The target is a tail fiber assembly protein from Enterobacteriaceae.

Target sequence: MVNIKNFTPGNPKTPEQLELANKHRVLFLFSEDGQEWYEAQKQFAADTIKFSYDSDGVIRSISRDVSALWPVNMSVAEVADTTANREWISAAAGGLMVRTL

Starting antibody Fv, with VH and VL each numbered sequentially: VH: QVQLVQSGAEVKKPGSSVKVSCKASGGTFKLYGFSWVRQAPGQGLEWMGGIILLLDKTNYAQKFQGRVTITADESTSTAYMELSSLRSEDTAVYYCARSRVFQEPEEPEDDSGRNIWGQGTTVTVSS VL: QSALTQPASVSASPGQSITISCTGTSSDIGGYSTVSWYQQHPGKAPKLLIFDDSKRPSGVSHRFSGSKSGNTASLTISGLQAEDEADYYCASTLGITREVFGTGTKVTVL

Predicted complex (target, then binder):
């Protein structure tokens, strides 16, 4: 199961990233171990539940589609898509809307 | 079924540290979240902190911030709580509890009894 | 960080029903949280009775029921039995791991 910690805004590091930043004026996110968010998304399985959580452990977003998350100053993890895991995440999120899975 | 077995009672002097262990038997340790809760004689339950192993995420109660360290060793299926700068007020029974369990797709159902407590560890701080 | 408020004690005769309140604030019970209830007999570790506000684990009697409204959670014990004499604690779980316990309620069966 993937858990990638503490994405923060950073400068583009590759020619492709630089071109995207110049054309679209967007921020890039990098994890504390240096992973870029778009590339890091490839590690997540298609049939898992992904969620972002902040430094206090509060869940801020939940989706089966990892590209729906924008984890500014957050970590991103995945768990198996089971009834027990869905219930746990919803409970920990305090009633945040969960996308249809 | 999962059981949590804690280390034995300890007698400590003020200013020292104590490290309590909590060994899980059964199940898949990496999927667990643990809480550490203490109870002074004649007093209520007090949450000290917790850890989610899968996320490597630890939270501490503000009262204990700076004095408590919660860790885990996956190779021995053991969670730890270390409390430093002990005072007589730290005399209590210290409990570990499995507060969360993630579900694997192929695993048997979790019966919602996923919160399981260790037997407690008495720590006495005396001069 | 502040303990949730419970009555210090409640007593009733066998067969009666009692309700234990657990009152917090909008940042614990009324916030993004779930409430659990624990039973503790003298010298024993706590035992989970209710989780996620109102759910019972396998093996817990249907005599125990939980509810939450606003900043208050409630545990109801119906058909009170001698073995229900114990201390009862609520706890609010905030986010992934953070918990706050209630002050505890001693239940006496007369």
């Amino acid at each position: 199961m993937v858990n990638i910690k503490n994405f923060t805004p950073g400068n583009p590091k590759t020619p492709e990233q630089l071109e995207l930043a110049n054309k679209h004026r967007v921020l890039f996110l990098f994890s504390e171990d240096g992973q870029e968010w778009y590339e890091a998304q490839k590690q997540f399985a298609a049939d898992t539940i992904k969620f972002s959580y902040d430094s206090d452990g509060v869940i801020r977003s939940i989706s089966r589609d990892v590209s729906a998350l924008w984890p500014v100053n957050m970590s991103v993890a995945e768990v198996a898509d089971t009834t027990a895991n869905r219930e746990w995440i919803s409970a920990a999120a305090g009633g945040l809307m969960v996308r249809t899975l | 079924q999962v059981q949590l077995v804690q280390s034995g009672a300890e007698v400590k002097k003020p200013g020292s540290s104590v490290k309590v262990s909590c060994k899980a038997s059964g199940g898949t340790f990496k999927l667990y979240g643990f809480s550490w809760v203490r109870q002074a004689p004649g007093q209520g339950l007090e949450w000290m902190g917790g850890i989610i192993l899968l996320l490597d995420k630890t939270n501490y109660a503000q009262k204990f911030q700076g004095r408590v360290t919660i860790t885990a060793d996956e190779s021995t299926s053991t969670a730890y709580m270390e409390l430093s700068s002990l005072r007589s007020e730290d005399t209590a029974v210290y409990y570990c509890a499995r507060s969360r369990v993630f579900q694997e797709p192929e695993e048997p159902e979790d019966d919602s009894g996923r919160n399981i407590w260790g037997q407690g560890t008495t720590v006495t701080v005396s001069s | 960080q502040s303990a949730l408020t419970q009555p210090a004690s409640v007593s009733a005769s066998p067969g009666q029903s009692i309700t234990i309140s657990c009152t917090g604030t909008s940042s614990d019970i009324g916030g993004y949280s779930t409430v659990s209830w624990y039973q503790q007999h003298p010298g024993k570790a706590p035992k989970l009775l209710i989780f996620d506000d109102s759910k019972r684990p396998s093996g817990v009697s249907h005599r125990f029921s939980g509810s939450k409204s606003g900043n208050t959670a409630s545990l109801t014990i119906s058909g009170l039995q001698a073995e229900d004499e114990a201390d009862y604690y609520c706890a609010s779980t905030l986010g992934i791991t953070r918990e706050v316990f209630g002050t505890g309620t001693k239940v006496t069966v007369l």

All structures and binding effects described here are calculated, and none has been measured.

## Variant 1: VH L53P

For binding to the target, VH L53P is predicted to be harmful relative to the starting design. Proline removes a backbone NH and restricts the shape of CDR-H2. Neither design settles into a reliable position on the target, so no particular contact can be blamed.

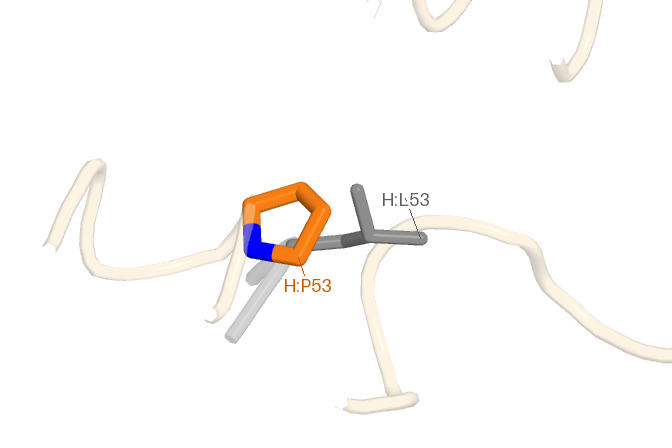
VH L53P, with the old side chain in gray and the new one in orange; target residues, blue in these close-ups, are too distant to appear. Throughout, dashed lines are the polar contacts of just the one model drawn; the text counts only contacts that most of the models share.

## Variant 2: VH F102L

If VH F102L is applied to the starting design, binding is expected to go down. This CDR-H3 position stays hydrophobic but gives up its flat aromatic ring. The ring may matter, although the binding mode is too uncertain to show how.

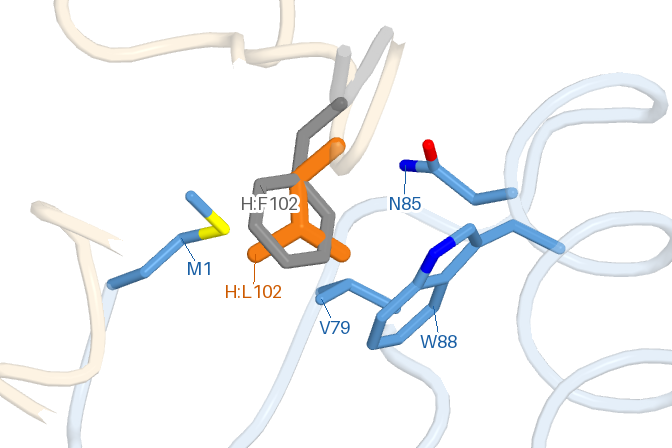
VH F102L with target Met1, Val79, Asn85 and Trp88.

## Variant 3: VH R100V + VL I96Y

With VH R100V + VL I96Y, the binder is predicted to bind the target less readily. CDR-H3 loses a long, positive side chain while CDR-L3 gains a bulky ring. There are no dependable contacts to compare, and the two effects cannot be separated.

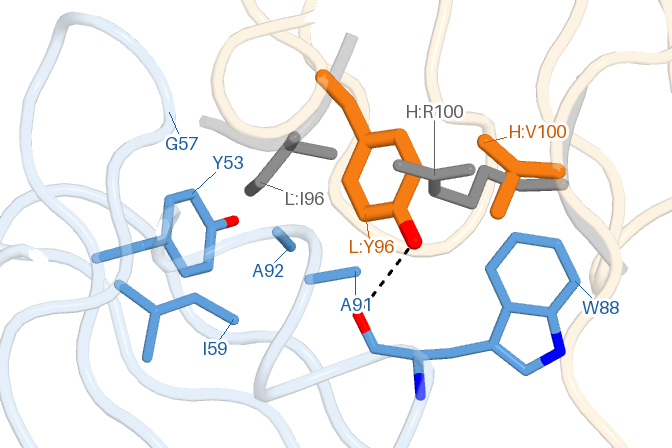
VH R100V + VL I96Y with target Tyr53, Gly57, Ile59 and Trp88.

## Variant 4: VH L55K

VH L55K is computed to be detrimental to binding. It puts a charge at the end of a run of three leucines in CDR-H2. Lysine is costly to bury without a partner, a possible explanation that the unresolved docking cannot confirm.

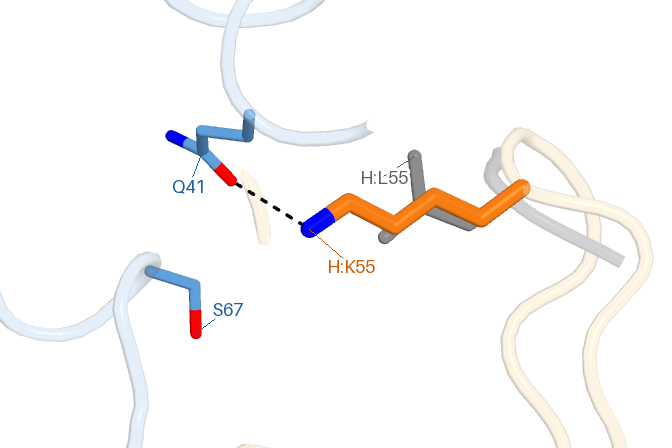
VH L55K with target Gln41 and Ser67, the old binder laid onto the new pose.

## Variant 5: VH F102M

If VH Phe102 becomes methionine (F102M), predicted binding falls. Methionine is nonpolar and flexible, but like leucine it does not make up for the phenylalanine. The complex remains ill-defined, so a preference for the ring is only an inference.

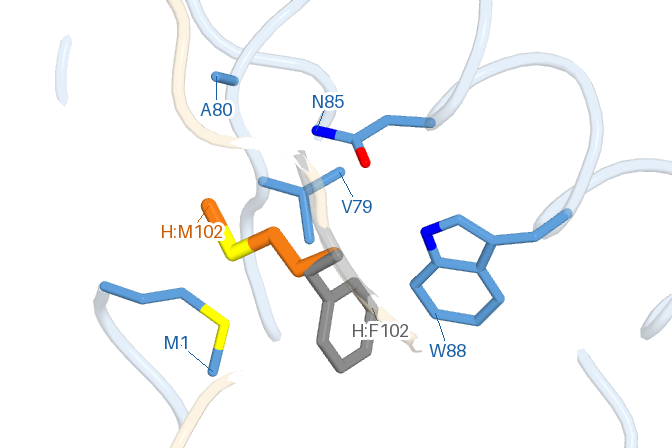
VH F102M with target Met1, Val79, Ala80, Asn85 and Trp88.

## Variant 6: VH L54E + L55N

Carrying VH L54E + L55N, the binder engages the target less readily in the model. Two CDR-H2 leucines give way to an acid and an amide. The loss of nonpolar surface could be responsible, but no trustworthy pose points to either edit.

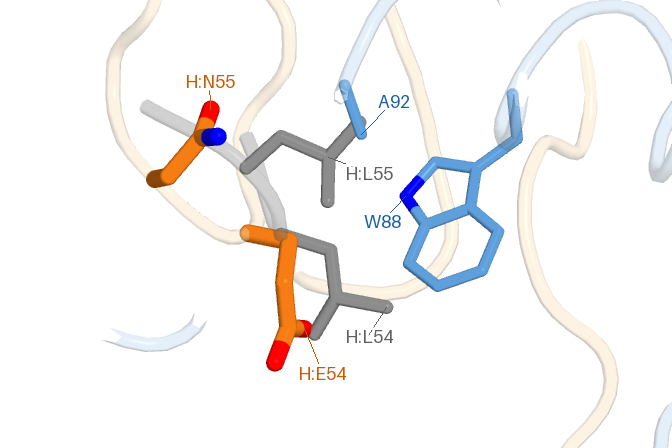
VH L54E + L55N with target Trp88 and Ala92, the old binder laid onto the new pose.

## Variant 7: VH E104L + VL K55R

For target binding, VH E104L + VL K55R is predicted to be unfavorable. The first edit removes a negative charge from the acidic CDR-H3, and the second keeps a positive charge in CDR-L2. With the binder's placement uncertain, contacts offer no explanation.

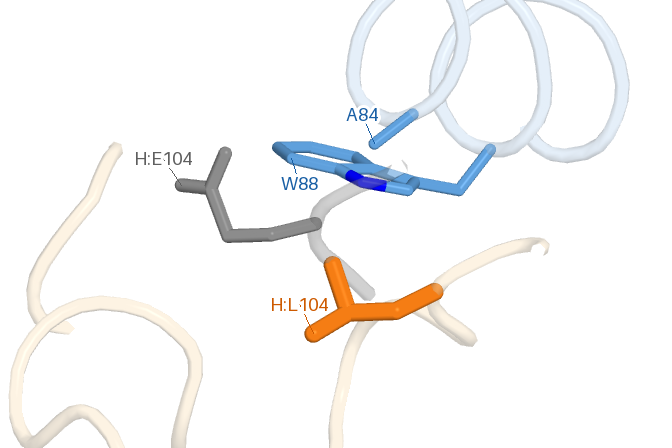
VH E104L with target Ala84 and Trp88, the old binder laid onto the new pose.

## Variant 8: VH F102Q

If VH F102Q is introduced, modelled binding goes down. A polar amide now joins two nonpolar replacements in falling short of phenylalanine. All three lack an aromatic face, which suggests that shape counts here, though there is still no firm interface to inspect.

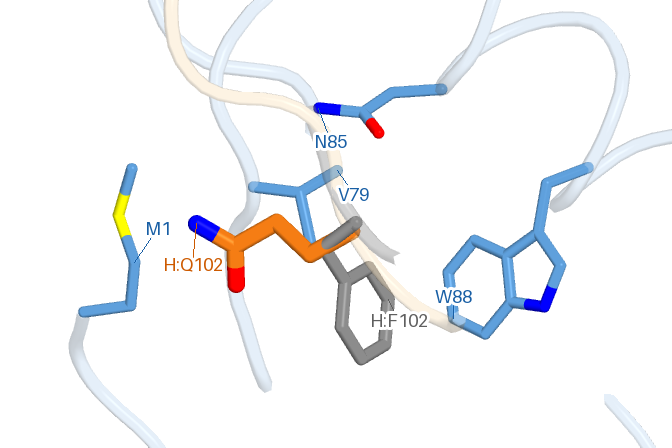
VH F102Q with target Met1, Val79, Asn85 and Trp88.

## Variant 9: VH L55Y + R100G

With VH L55Y + R100G, the binder is expected to bind less readily. CDR-H2 gains a larger side chain, while CDR-H3 loses one entirely and probably becomes more flexible. Either change could be costly, and the uncertain pose does not distinguish them.

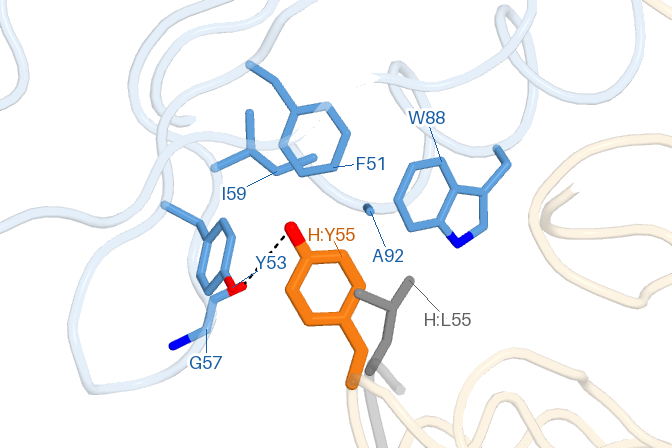
VH L55Y with target Phe51, Tyr53, Ile59 and Trp88, the old binder laid onto the new pose.

## Variant 10: VL I96Y

On its own, VL I96Y is predicted to harm binding. This isolates one edit from variant 3 and shows that it is unfavorable even with VH Arg100 intact. Tyrosine may be too large or too polar for this CDR-L3 position, but no reliable contacts establish that.

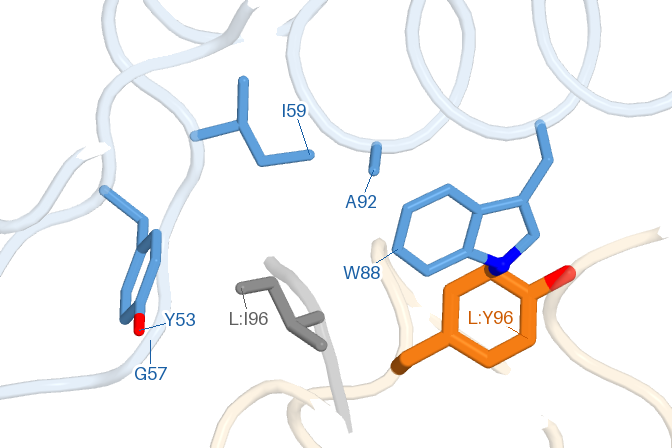
VL I96Y with target Tyr53, Gly57, Ile59, Trp88 and Ala92.

## Variant 11: VH L54T

If VH L54T is applied, computed binding stays about flat, and the edit is not kept. The docking is undecided with either residue. Tolerance of a smaller, more polar side chain suggests that VH Leu54 contributes little in this background.

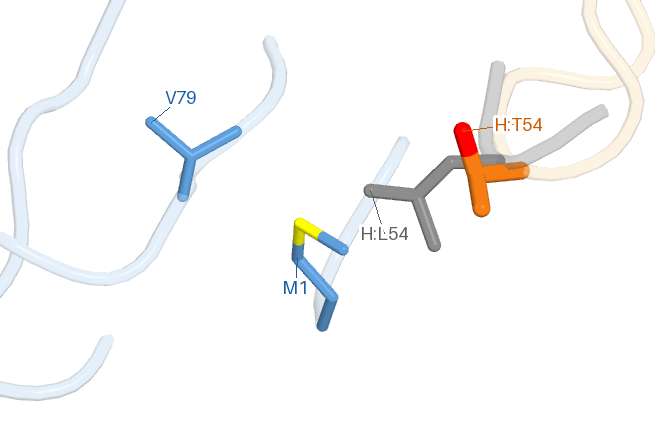
VH L54T with target Met1 and Val79.

## Variant 12: VH F102Y + Q103P

Given VH F102Y + Q103P, the binder is predicted to bind less readily than the starting design, still the best design so far. Tyrosine keeps the ring but adds a hydroxyl, while proline removes a hydrogen-bonding side chain and constrains CDR-H3. No clear pose emerges to show which edit is responsible.

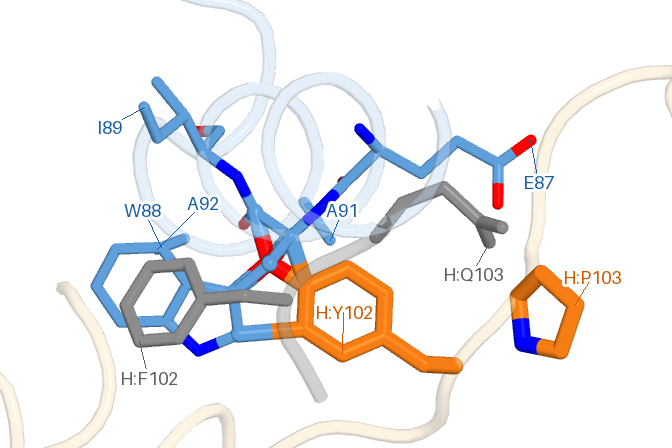
VH F102Y + Q103P with target Glu87, Trp88, Ile89 and Ala92, the old binder laid onto the new pose.

## Variant 13: VH L31N

For binding to the target, VH L31N is predicted to be beneficial, and this variant becomes the best design so far. The binder now takes up a defined position, yet the new asparagine in CDR-H1 makes no persistent contact with the target. The benefit is presumably indirect, perhaps through loop shape or the removal of a hydrophobic side chain that favored competing orientations.

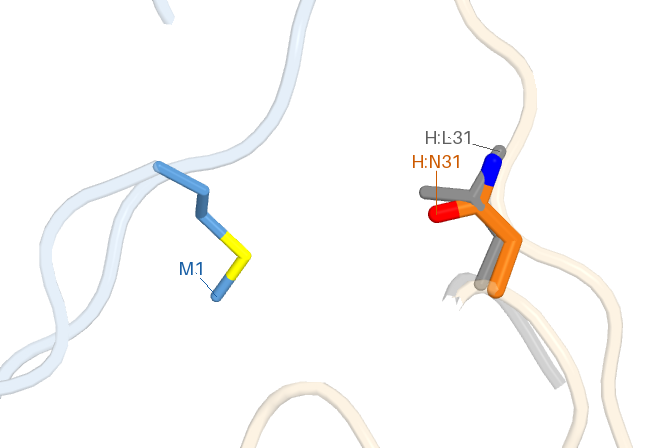
VH L31N with target Met1.

## Variant 14: VH L54F + L55P

If VH L54F + L55P is added to the best design so far, predicted binding drops sharply. Before the edits, VH Leu54 rests against target Met1. VH Leu55 lies against target Asn3, Phe51 and Tyr53, and its backbone hydrogen-bonds to that asparagine. Afterwards the defined pose is gone.

Leucine suits an aromatic patch, whereas proline has less reach and cannot donate a backbone hydrogen bond. Every variant replacing VH Leu55 has fared worse, which makes the proline a plausible cause, but the larger phenylalanine may contribute too.

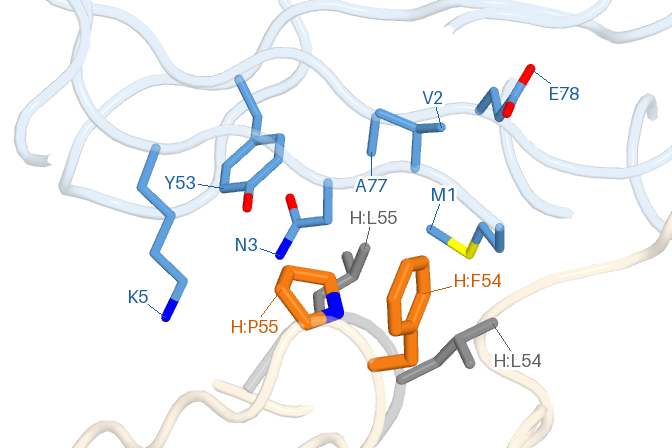
VH L54F + L55P with target Met1, Asn3, Lys5 and Tyr53, the variant laid onto the earlier design's pose.

## Variant 15: VH K57L

With VH K57L, the binder is predicted to bind the target more readily, and the edit is carried forward alongside L31N. The old CDR-H2 lysine hydrogen-bonds to the backbone of target Ser55. The leucine instead leans on target Tyr53, extending the nonpolar contact with that ring.

The polar contacts rearrange around it. VH Asn59 takes over the bond to the target Ser55 backbone, and VL Arg98 gains a salt bridge with target Asp56, while VH Asp56 loses its salt bridge with target Lys5. The gain probably reflects better packing with the lysine's hydrogen bond supplied by a neighbor.

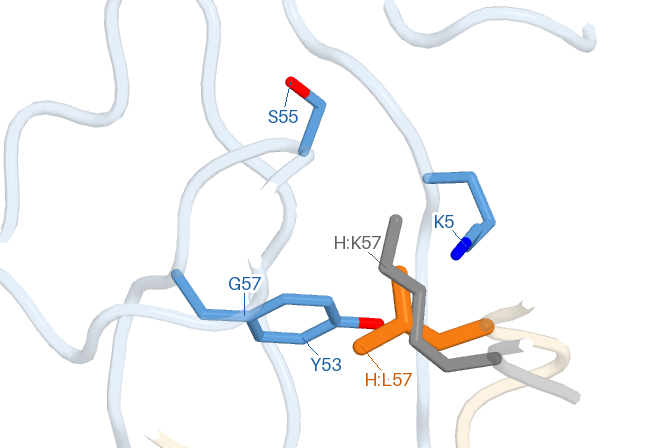
VH K57L with target Lys5, Tyr53, Ser55 and Gly57.

## Variant 16: VH V101S + VL I96L

VH V101S + VL I96L is computed to be highly beneficial, giving a new best design so far. In CDR-H3, VH Val101 lies against target Trp88 and hydrogen-bonds to it through the backbone; the serine only grazes target Asn85 and Trp88. In CDR-L3, VL Ile96 contacts target Gly57 and Trp88. The leucine keeps the backbone-to-backbone hydrogen bond with target Gly57 and fits against target Ile59, Trp88 and Ala92.

Elsewhere, VH Ile52 gains contact with target Trp88, and VL Tyr32 moves from target Leu96 to target Gly94. Leucine branches farther from the backbone than isoleucine and may fill this nonpolar site better, without the bulk of the tyrosine tried earlier. The serine might let the loops resettle around the tryptophan. Neither edit is tested alone, so the credit belongs to the pair.

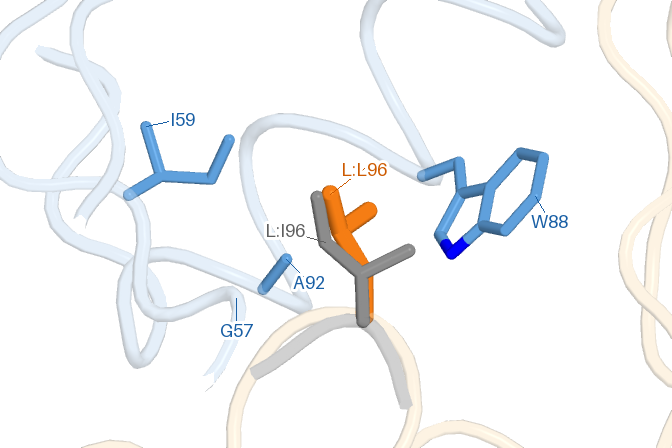
VL I96L with target Gly57, Ile59, Trp88 and Ala92.

## Variant 17: VH L57Q + VL Y32L

If VH L57Q + VL Y32L is applied, binding is expected to fall far below that of the best design so far. VH Leu57 contacts target Tyr53, but the glutamine finds no lasting partner. In CDR-L1, VL Tyr32 covers target Val58 and Gly94, whereas the leucine merely brushes the glycine.

The pose shifts, and VH Leu55 loses a backbone hydrogen bond to target Tyr53. Weakening two packing contacts at once probably loosens the whole fit, though the share of each edit is unknown.

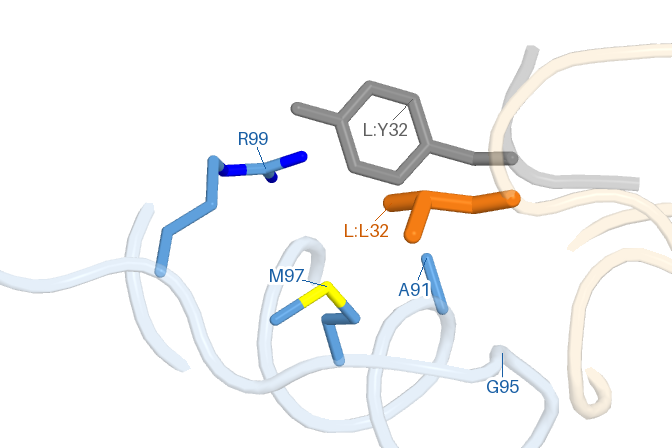
VL Y32L with target Ala91, Gly95, Met97 and Arg99, the old binder laid onto the new pose.

## Variant 18: VL K55N

With VL K55N, the binder is predicted to bind about as before, and the edit is not retained. The CDR-L2 lysine only skims target Glu87, and the asparagine makes no stable contact. VL Tyr32 regains contact with target Leu96, without a clear net benefit. The lysine seems too peripheral for its opposite charge to count for much.

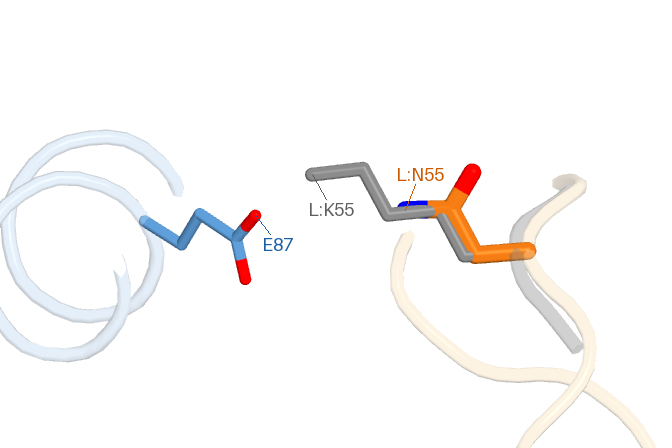
VL K55N with target Glu87.

## What the target wants

The best design overall is variant 16, which carries VH L31N + K57L + V101S and VL I96L. It has a confidently modelled interface and is predicted to bind far better than the starting design.

Final sequence: VH: QVQLVQSGAEVKKPGSSVKVSCKASGGTFKNYGFSWVRQAPGQGLEWMGGIILLLDLTNYAQKFQGRVTITADESTSTAYMELSSLRSEDTAVYYCARSRSFQEPEEPEDDSGRNIWGQGTTVTVSS VL: QSALTQPASVSASPGQSITISCTGTSSDIGGYSTVSWYQQHPGKAPKLLIFDDSKRPSGVSHRFSGSKSGNTASLTISGLQAEDEADYYCASTLGLTREVFGTGTKVTVL

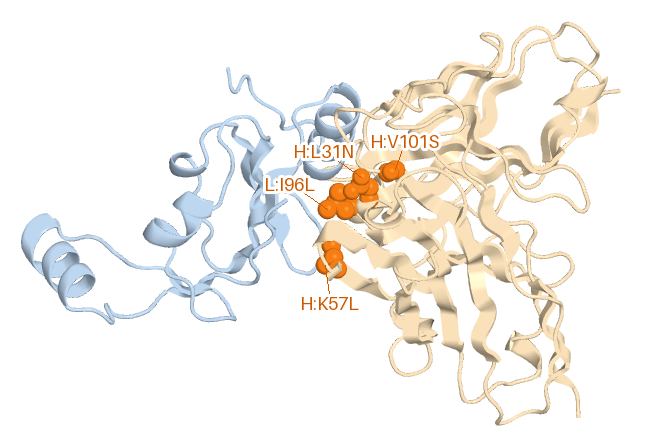
The whole final complex, with the target in pale blue, the binder in pale orange and the side chains that differ from the start as orange spheres.

The predictions favor surrounding target Trp88, which sits in a helix, with nonpolar surface from VH Ile52, Arg100 and Phe102 and VL Leu96. Phenylalanine is preferred at VH 102, where it also meets target Val79, Asn85 and Ile89. At VL 96, a medium aliphatic side chain suits the site formed with target Ile59 and Ala92.

A second patch, on the target's strands at Phe51 and Tyr53, favors leucines at VH 55 and 57, with the VH Leu55 backbone available for hydrogen bonds to target Asn3, Lys5 and Tyr53. VL Tyr32 adds a broad ring over target Val58 and Gly94.

Polar partners complete the modelled interface, although their individual worth is not isolated. VL Arg98 pairs with target Asp56, and VH Arg114 with target Glu87. VH Gln103 hydrogen-bonds to target Thr82, and VH Asn59 to the backbone of target Ser55. Asparagine is favored over leucine at VH 31 despite making no steady contact.

The predictions argue against proline in the leucine run of CDR-H2, charged or polar side chains at VH 55 and 57, loss of the VH Phe102 ring, and tyrosine at VL 96.